The site on this target, an ABC transporter domain-containing protein, posed a problem of mixed chemistry. Aromatic and aliphatic side chains lay among arginines, aspartates and exposed loop backbone, so a binder had to cover nonpolar surface while accommodating the charges around it. The binder was a helical miniprotein of 64 residues.

Target sequence: MSTGTPLTLRDITVDYRCGGDRVTVLDRVSATFPPGEMAAVVGPSGSGKSTLLGVSGLLRQPTSGTVLLGDDAVSDAPVRERDRIRRTRLGYVFQSGNLFPGLTVTDQVVAMAVIAGGKARRARPRAEELLAEVGLADQRSLRPDQLSGGQRQRVAIARALIHRPSVLLVDEPTAAVDRSRAGQLADLLHRVTVESGCVTVVATHDPEVVAVADRSLDLTNRRR

Starting binder sequence: MKDFAEALYNFFKQDMDEEYLEKILKAKSKKEMKKVLRKFFKENFGDNEEDWEELIDKFFANYR

Predicted complex (target, then binder):
Amino acid sequence: MSTGTPLTLRDITVDYRCGGDRVTVLDRVSATFPPGEMAAVVGPSGSGKSTLLGVSGLLRQPTSGTVLLGDDAVSDAPVRERDRIRRTRLGYVFQSGNLFPGLTVTDQVVAMAVIAGGKARRARPRAEELLAEVGLADQRSLRPDQLSGGQRQRVAIARALIHRPSVLLVDEPTAAVDRSRAGQLADLLHRVTVESGCVTVVATHDPEVVAVADRSLDLTNRRR
Amino acid sequence: MKDFAEALYNFFKQDMDEEYLEKILKAKSKKEMKKVLRKFFKENFGDNEEDWEELIDKFFANYR
């Protein structure tokens, strides 16, 4: 029995135009990602991993096919509704973390709750709880230039979870992290997935991330 | 100024549509960037003005 909302990709095709020619990056990719599970999306460079995340996160429209949250065909929704879904139901952890230099660690996380339509005062206790869960309880007042790469990614994870998204999308989370810490970050992603009950989809080629994922989707066979 | 605009872009790139993001990158002043942020929040969260005005102030507090 599922306690959350699955993410479904139905026949997702993405073509790019390059000098008048069409290049197919994703060719009718279908997958279902269950809530409470972490999936690794793998494949060689250029296989469409970041494109799949972008489509799944409504940052990019597919050429054809449908993205569903539960039974809702969210990729078919009007632009304003897709914008609202991104802010309220989706969390995204970019490869670079994308923290704002002038905000404290706590303010990075609280800001996302406000962007999702919540109240800062009501969000602050949860922000501090999430920061403790990601191992940053003592760094609440620091700014990004005082953090390691791994700590910045942990802030980004807490920020992406504050509004309780249905789906967490994570782009190459260990690429800028010290190799000695990559396994710990992968374990953290799995733990927060299980605890929050969200769908987590991680684009990666890091074997430590793949090893902790509950399933994988290999994009090598999804291209023509 | 360019670094500041790029930091805002990167922070908001999941949350704002491309139209707002391009205006942030093309803004010629922090005042213009604030105006874009206020428009974004007002169109989406009009009843939450105290919270998002405070957030805007925090983005700009250390940049003169």

All structures and binding effects described here were computed, and none was measured.

In the starting model, the binder's first helix lay against target F100, the following loop reached target R86 and R87, and the third and fourth helices met the target stretch from D107 to A120. Each variant was made from the running best and compared with it. All changes were in the binder, and residues numbered above 64 belong to the target.

## Variant 1: Q14S/D15T

Binding was predicted to improve with Q14S/D15T, which became the running best. In the loop after helix 1, S14 kept its main-chain hydrogen bond to target R86 but lacked the glutamine's bonds to the R86 and L90 backbone. T15 touched R87, M112 and I115, as the aspartate had. Removing a charge beside two nonpolar side chains may have helped, although the changes were not tested separately.

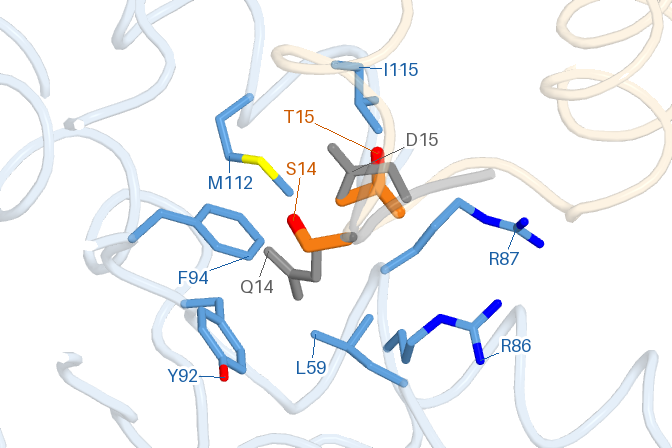
Q14S/D15T near target R86, R87, F94 and I115, with old side chains in gray, new ones in orange and target residues in blue. Only one of the repeated predictions is pictured each time, with dashes for its possible hydrogen bonds; the description keeps to bonds found in a majority of the models.

## Variant 2: N10H/F11L

The computed effect of N10H/F11L on binding was strongly detrimental. In helix 1, F11 had reached target F100, L103, A111, I115 and R159, whereas leucine reached only F100 and R159. H10 still touched N98, but the main-chain hydrogen bond was gone. Poorer filling of the nonpolar patch was a plausible cause, though the histidine may have contributed.

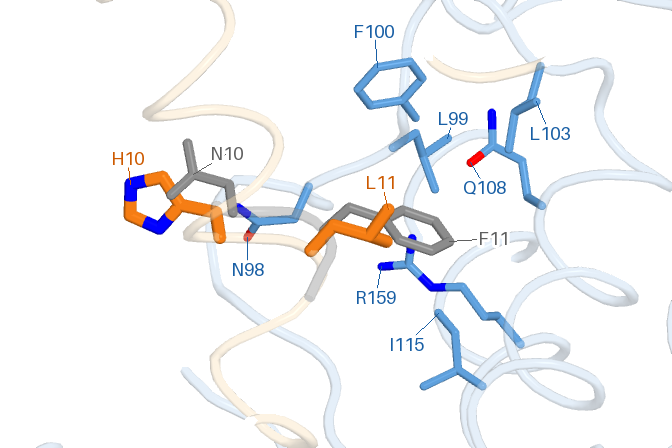
N10H/F11L with target N98, F100, L103, I115 and R159.

## Variant 3: F11R/T15F

The F11R/T15F variant was expected to bind far less tightly than the running best. No reliable bound arrangement emerged, so new contacts could not be assigned. Arginine would bring charge into the largely nonpolar surroundings of F11, and phenylalanine might crowd the space T15 had occupied beside target M112 and I115.

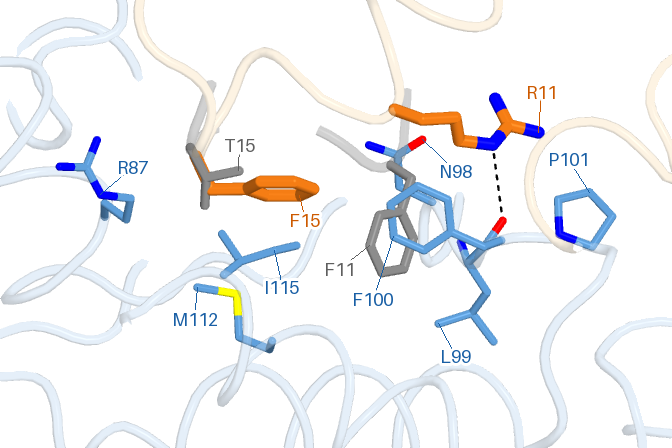
F11R/T15F with target R87, F100, M112 and I115.

## Variant 4: L8F/N62H

Taken as a pair, L8F/N62H appeared to disfavor binding in the prediction. F8 met target F100 as the leucine had, while binder Y63 lost its contact with that ring. Near the C-terminus, H62 exchanged a hydrogen bond to the G102 backbone for one to R143. Extra bulk at position 8 may have disturbed the packing around F100.

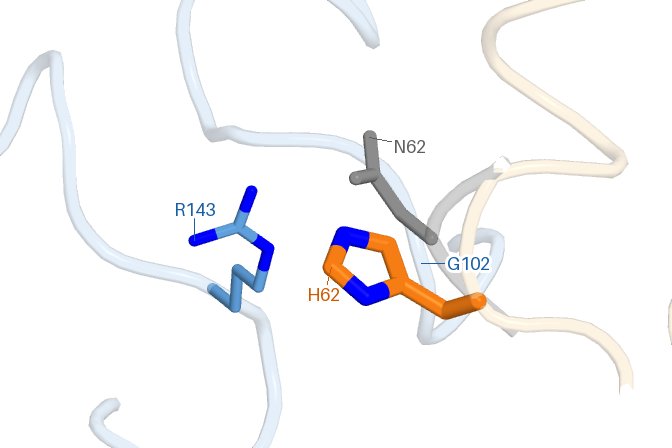
N62H beside target G102 and R143.

## Variant 5: F12V/N48D/L55V

Predicted binding held steady with F12V/N48D/L55V, and the running best was retained. V12 only grazed target I115, where the phenylalanine had rested, but binder F40 gained contact there. D48 replaced hydrogen bonds to G118 and K119 with a salt bridge to K119, and V55 kept the leucine's contacts with A111 and V114. Gains and losses may have cancelled.

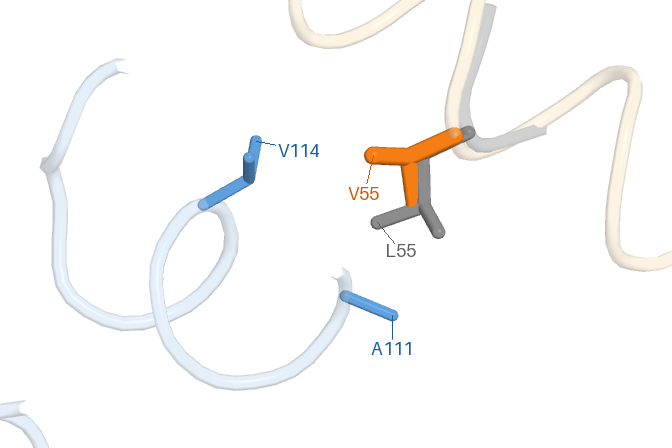
L55V beside target A111 and V114.

## Variant 6: F11M/F12V/D17N

The modelled effect of F11M/F12V/D17N was severely detrimental. M11 kept target F100 and L103 but lost A111, I115 and R159, and V12 again withdrew from I115. Loop residue N17 gave up both a salt bridge to R87 and a like-charge approach to D83. Because F12V had been tolerated in variant 5, suspicion fell on the other changes, or on losing both neighboring rings together.

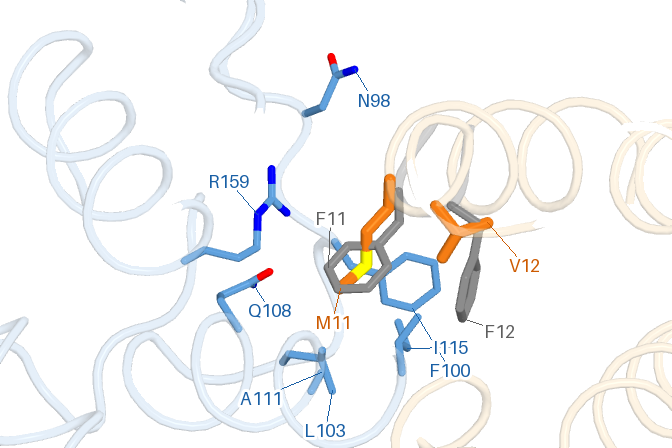
F11M/F12V with target F100, L103, A111, I115 and R159.

## Variant 7: F4Y/N10A

The F4Y/N10A variant was predicted to bind about as well as the running best and was not adopted. Y4 lay against target F100 like its predecessor. A10 preserved the contact and hydrogen bond with N98, the bond being made by the binder's main chain. The asparagine side chain therefore seemed dispensable.

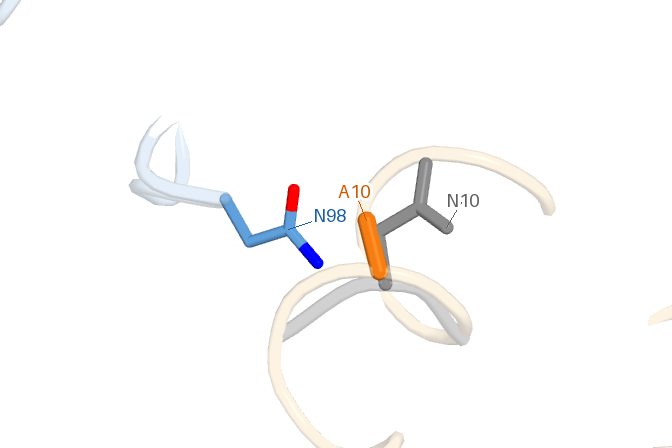
N10A beside target N98.

## Variant 8: L8H/M16L/D17A

Together, L8H/M16L/D17A appeared in the model to disfavor binding strongly. H8 placed a polar ring against target F100, while binder A7 lost contact with F100 and binder N10 with N98. L16 remained peripheral, and A17 touched D83 without the salt bridge to R87. A displaced first helix may explain the loss, but no change was isolated.

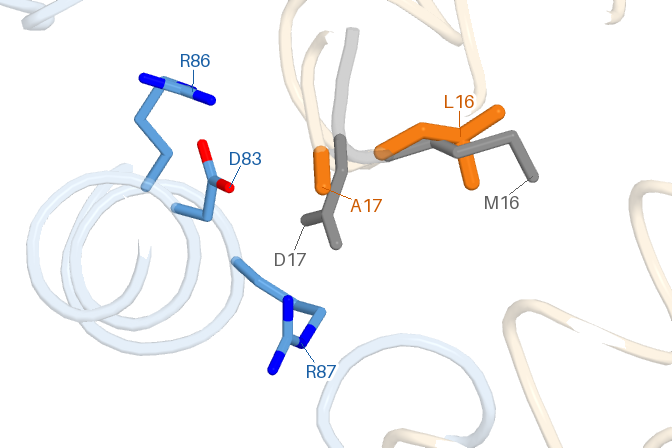
M16L/D17A near target D83, R86 and R87.

## Variant 9: D51T/K58R/F59W

Computed binding deteriorated sharply with D51T/K58R/F59W, all in helix 4. T51 lost the aspartate's hydrogen bond to the target A120 backbone. R58 reproduced the lysine's salt bridge to D107 and its proximity to the like-charged R124. W59 still met F100 and L103, but binder F11 no longer reached L103. The missing bond and crowding by tryptophan were both possible causes.

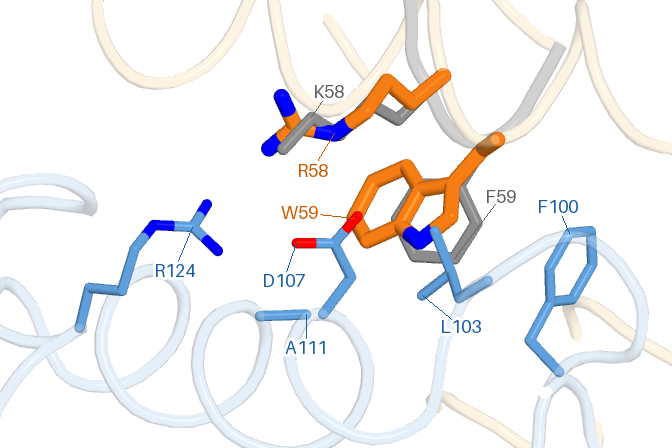
K58R/F59W with target F100, L103, D107 and R124.

## Variant 10: D17P/F59L/N62D

The predicted effect of D17P/F59L/N62D was favorable, and this became the running best. P17 touched target D83 with neither the former repulsion nor the R87 salt bridge. Binder L59 kept the contacts with F100 and L103, while D62 lost its hold on G102 and binder F11 lost I115 and R159. These contacts did not readily explain the gain. Proline may have stiffened the loop, since charge removal at position 17 had also occurred in two much poorer variants.

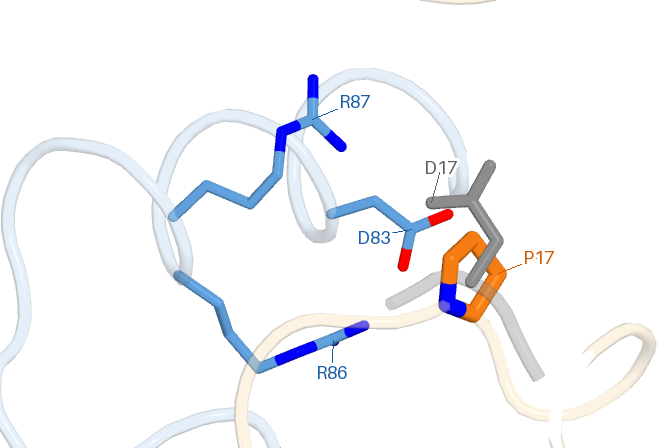
D17P near target D83, R86 and R87.

## Variant 11: N44A

The N44A variant was expected to match the running best, which stayed in place. At this helix 3 position, asparagine and alanine both merely brushed target R87, suggesting that the amide contributed little in this design.

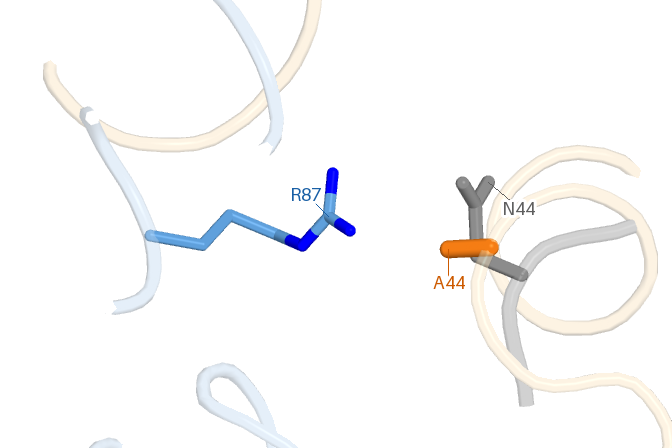
N44A beside target R87.

## Variant 12: S14R

Taken on its own, S14R appeared to disfavor binding in the model. Arginine kept the serine's contacts with target R86, Y92 and F94 and also reached the target's L59, but binder N10 lost its contact and hydrogen bond with N98. The long side chain may have shifted the end of helix 1, or brought unwelcome positive charge near R86.

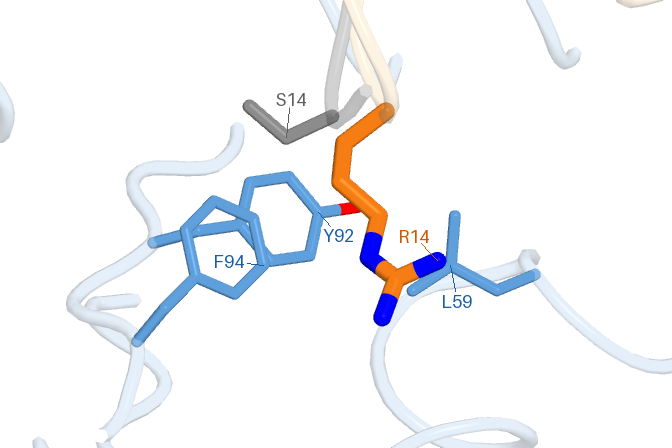
S14R with target L59, Y92 and F94.

## Variant 13: F41I/L59E/Y63L

Predicted binding deteriorated greatly with F41I/L59E/Y63L, and the complex could not be modelled with confidence. Previously, binder F41 had rested on target I115, binder L59 on F100 and L103, and Y63 on G102. Burying a glutamate against nonpolar residues would be costly, although the two lost rings could also have mattered.

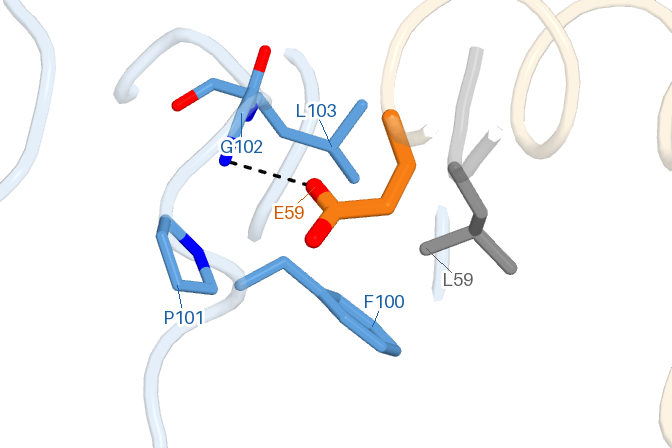
Binder L59E beside target F100, P101, G102 and L103.

## Variant 14: N44L/D51W

The computed effect of N44L/D51W was detrimental. L44 made fuller contact with target R87, but W51 retained only K119, losing V114 and the hydrogen bond to the A120 backbone. Binder N48 also lost its bonds to G118 and K119. As in variant 9, replacing D51 accompanied a poorer result, which suggested that this target loop suited a short carboxylate.

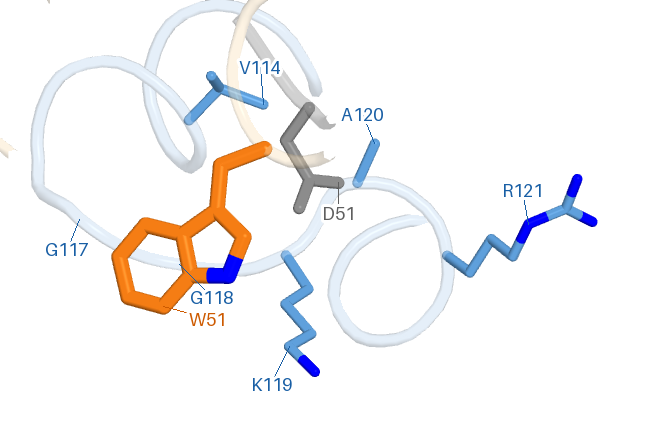
D51W with target V114, G118, K119 and A120.

## Variant 15: F45V

The F45V variant was predicted to bind more tightly than the running best and replaced it. In helix 3, the phenylalanine had pressed against target R87, I115 and G117, which valine only skimmed. Binder N44 gained a main-chain hydrogen bond to R87, and N48 traded its bonds to G118 and K119 for one to the G117 backbone. Removing the ring may have let the neighboring residues settle more favorably.

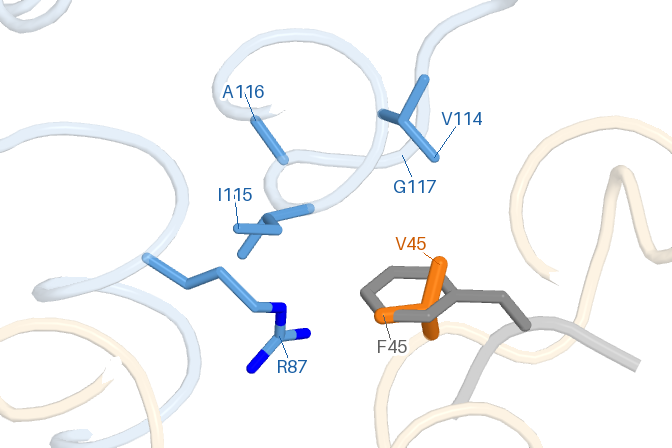
F45V with target R87, V114, I115 and G117.

## Variant 16: F4Y

On its own, F4Y appeared neutral for modelled binding and was not kept. Either ring lay against target F100, so the hydroxyl seemed to add little, consistent with variant 7. Elsewhere, binder D62 gained a salt bridge to R143 and Y63 left G102.

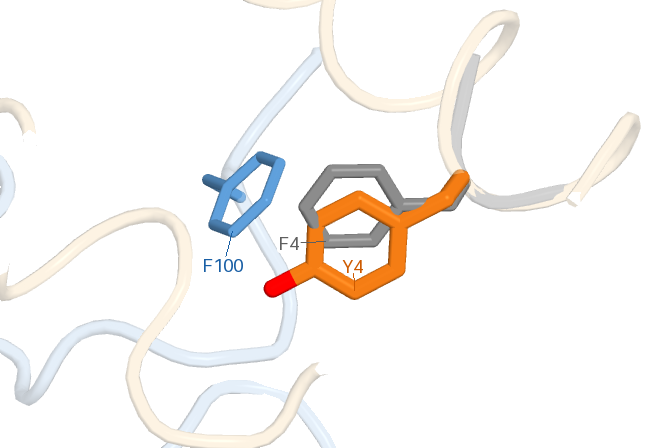
F4Y beside target F100.

## Variant 17: A27S/S29T/K39D

Computed binding held steady with A27S/S29T/K39D, leaving the running best unchanged. None of these positions, two in a loop and one in helix 3, had lasting contact with the target before or after. The shifts at binder D62 and Y63 seen in variant 16 recurred, suggesting a mobile C-terminus.

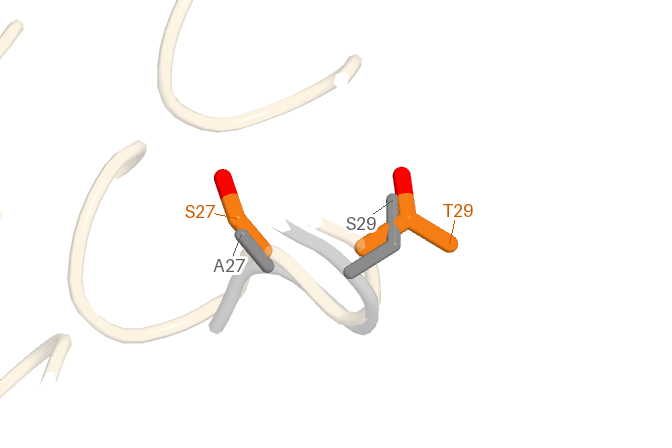
A27S/S29T, with no target residue near enough to be drawn.

## The resulting design and the site's preferences

The best design overall was variant 15, which carried Q14S/D15T/D17P/F45V/F59L/N62D. It was predicted to bind far better than the starting design, with a confidently modelled interface.

Final binder sequence: MKDFAEALYNFFKSTMPEEYLEKILKAKSKKEMKKVLRKFFKENVGDNEEDWEELIDKLFADYR

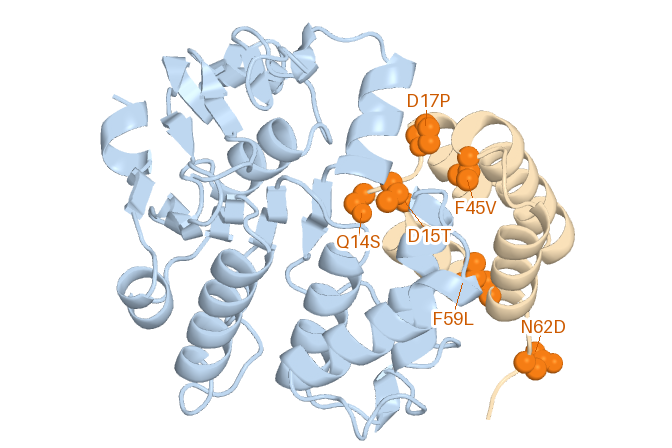
The final complex, with the target in pale blue, the binder in pale orange and side chains that differ from the start as orange spheres.

The predictions favored a nonpolar core of moderate bulk. Binder F11 covered target F100, L103 and A111, and every variant replacing it fared far worse, though always with other changes present. An aromatic ring at position 4 and leucines at 8 and 59 surrounded target F100, while F12, F41 and L55 covered the surface formed by A111, V114 and I115. Near target R86 and R87, the preferred residues were compact and uncharged: serine at 14, threonine at 15, proline at 17 and valine at 45. At the polar rim, the best design retained D51 against the target A120 backbone and K58 against D107.

The predictions argued against arginine at binder position 14 and phenylalanine at 45, each examined through a single change. Less directly, they discouraged charge at 11 or 59, histidine or phenylalanine at 8, large rings at 15 or 51, and tryptophan at 59. Overall, they favored side chains that filled the nonpolar patch while leaving room for main-chain hydrogen bonds around its edge.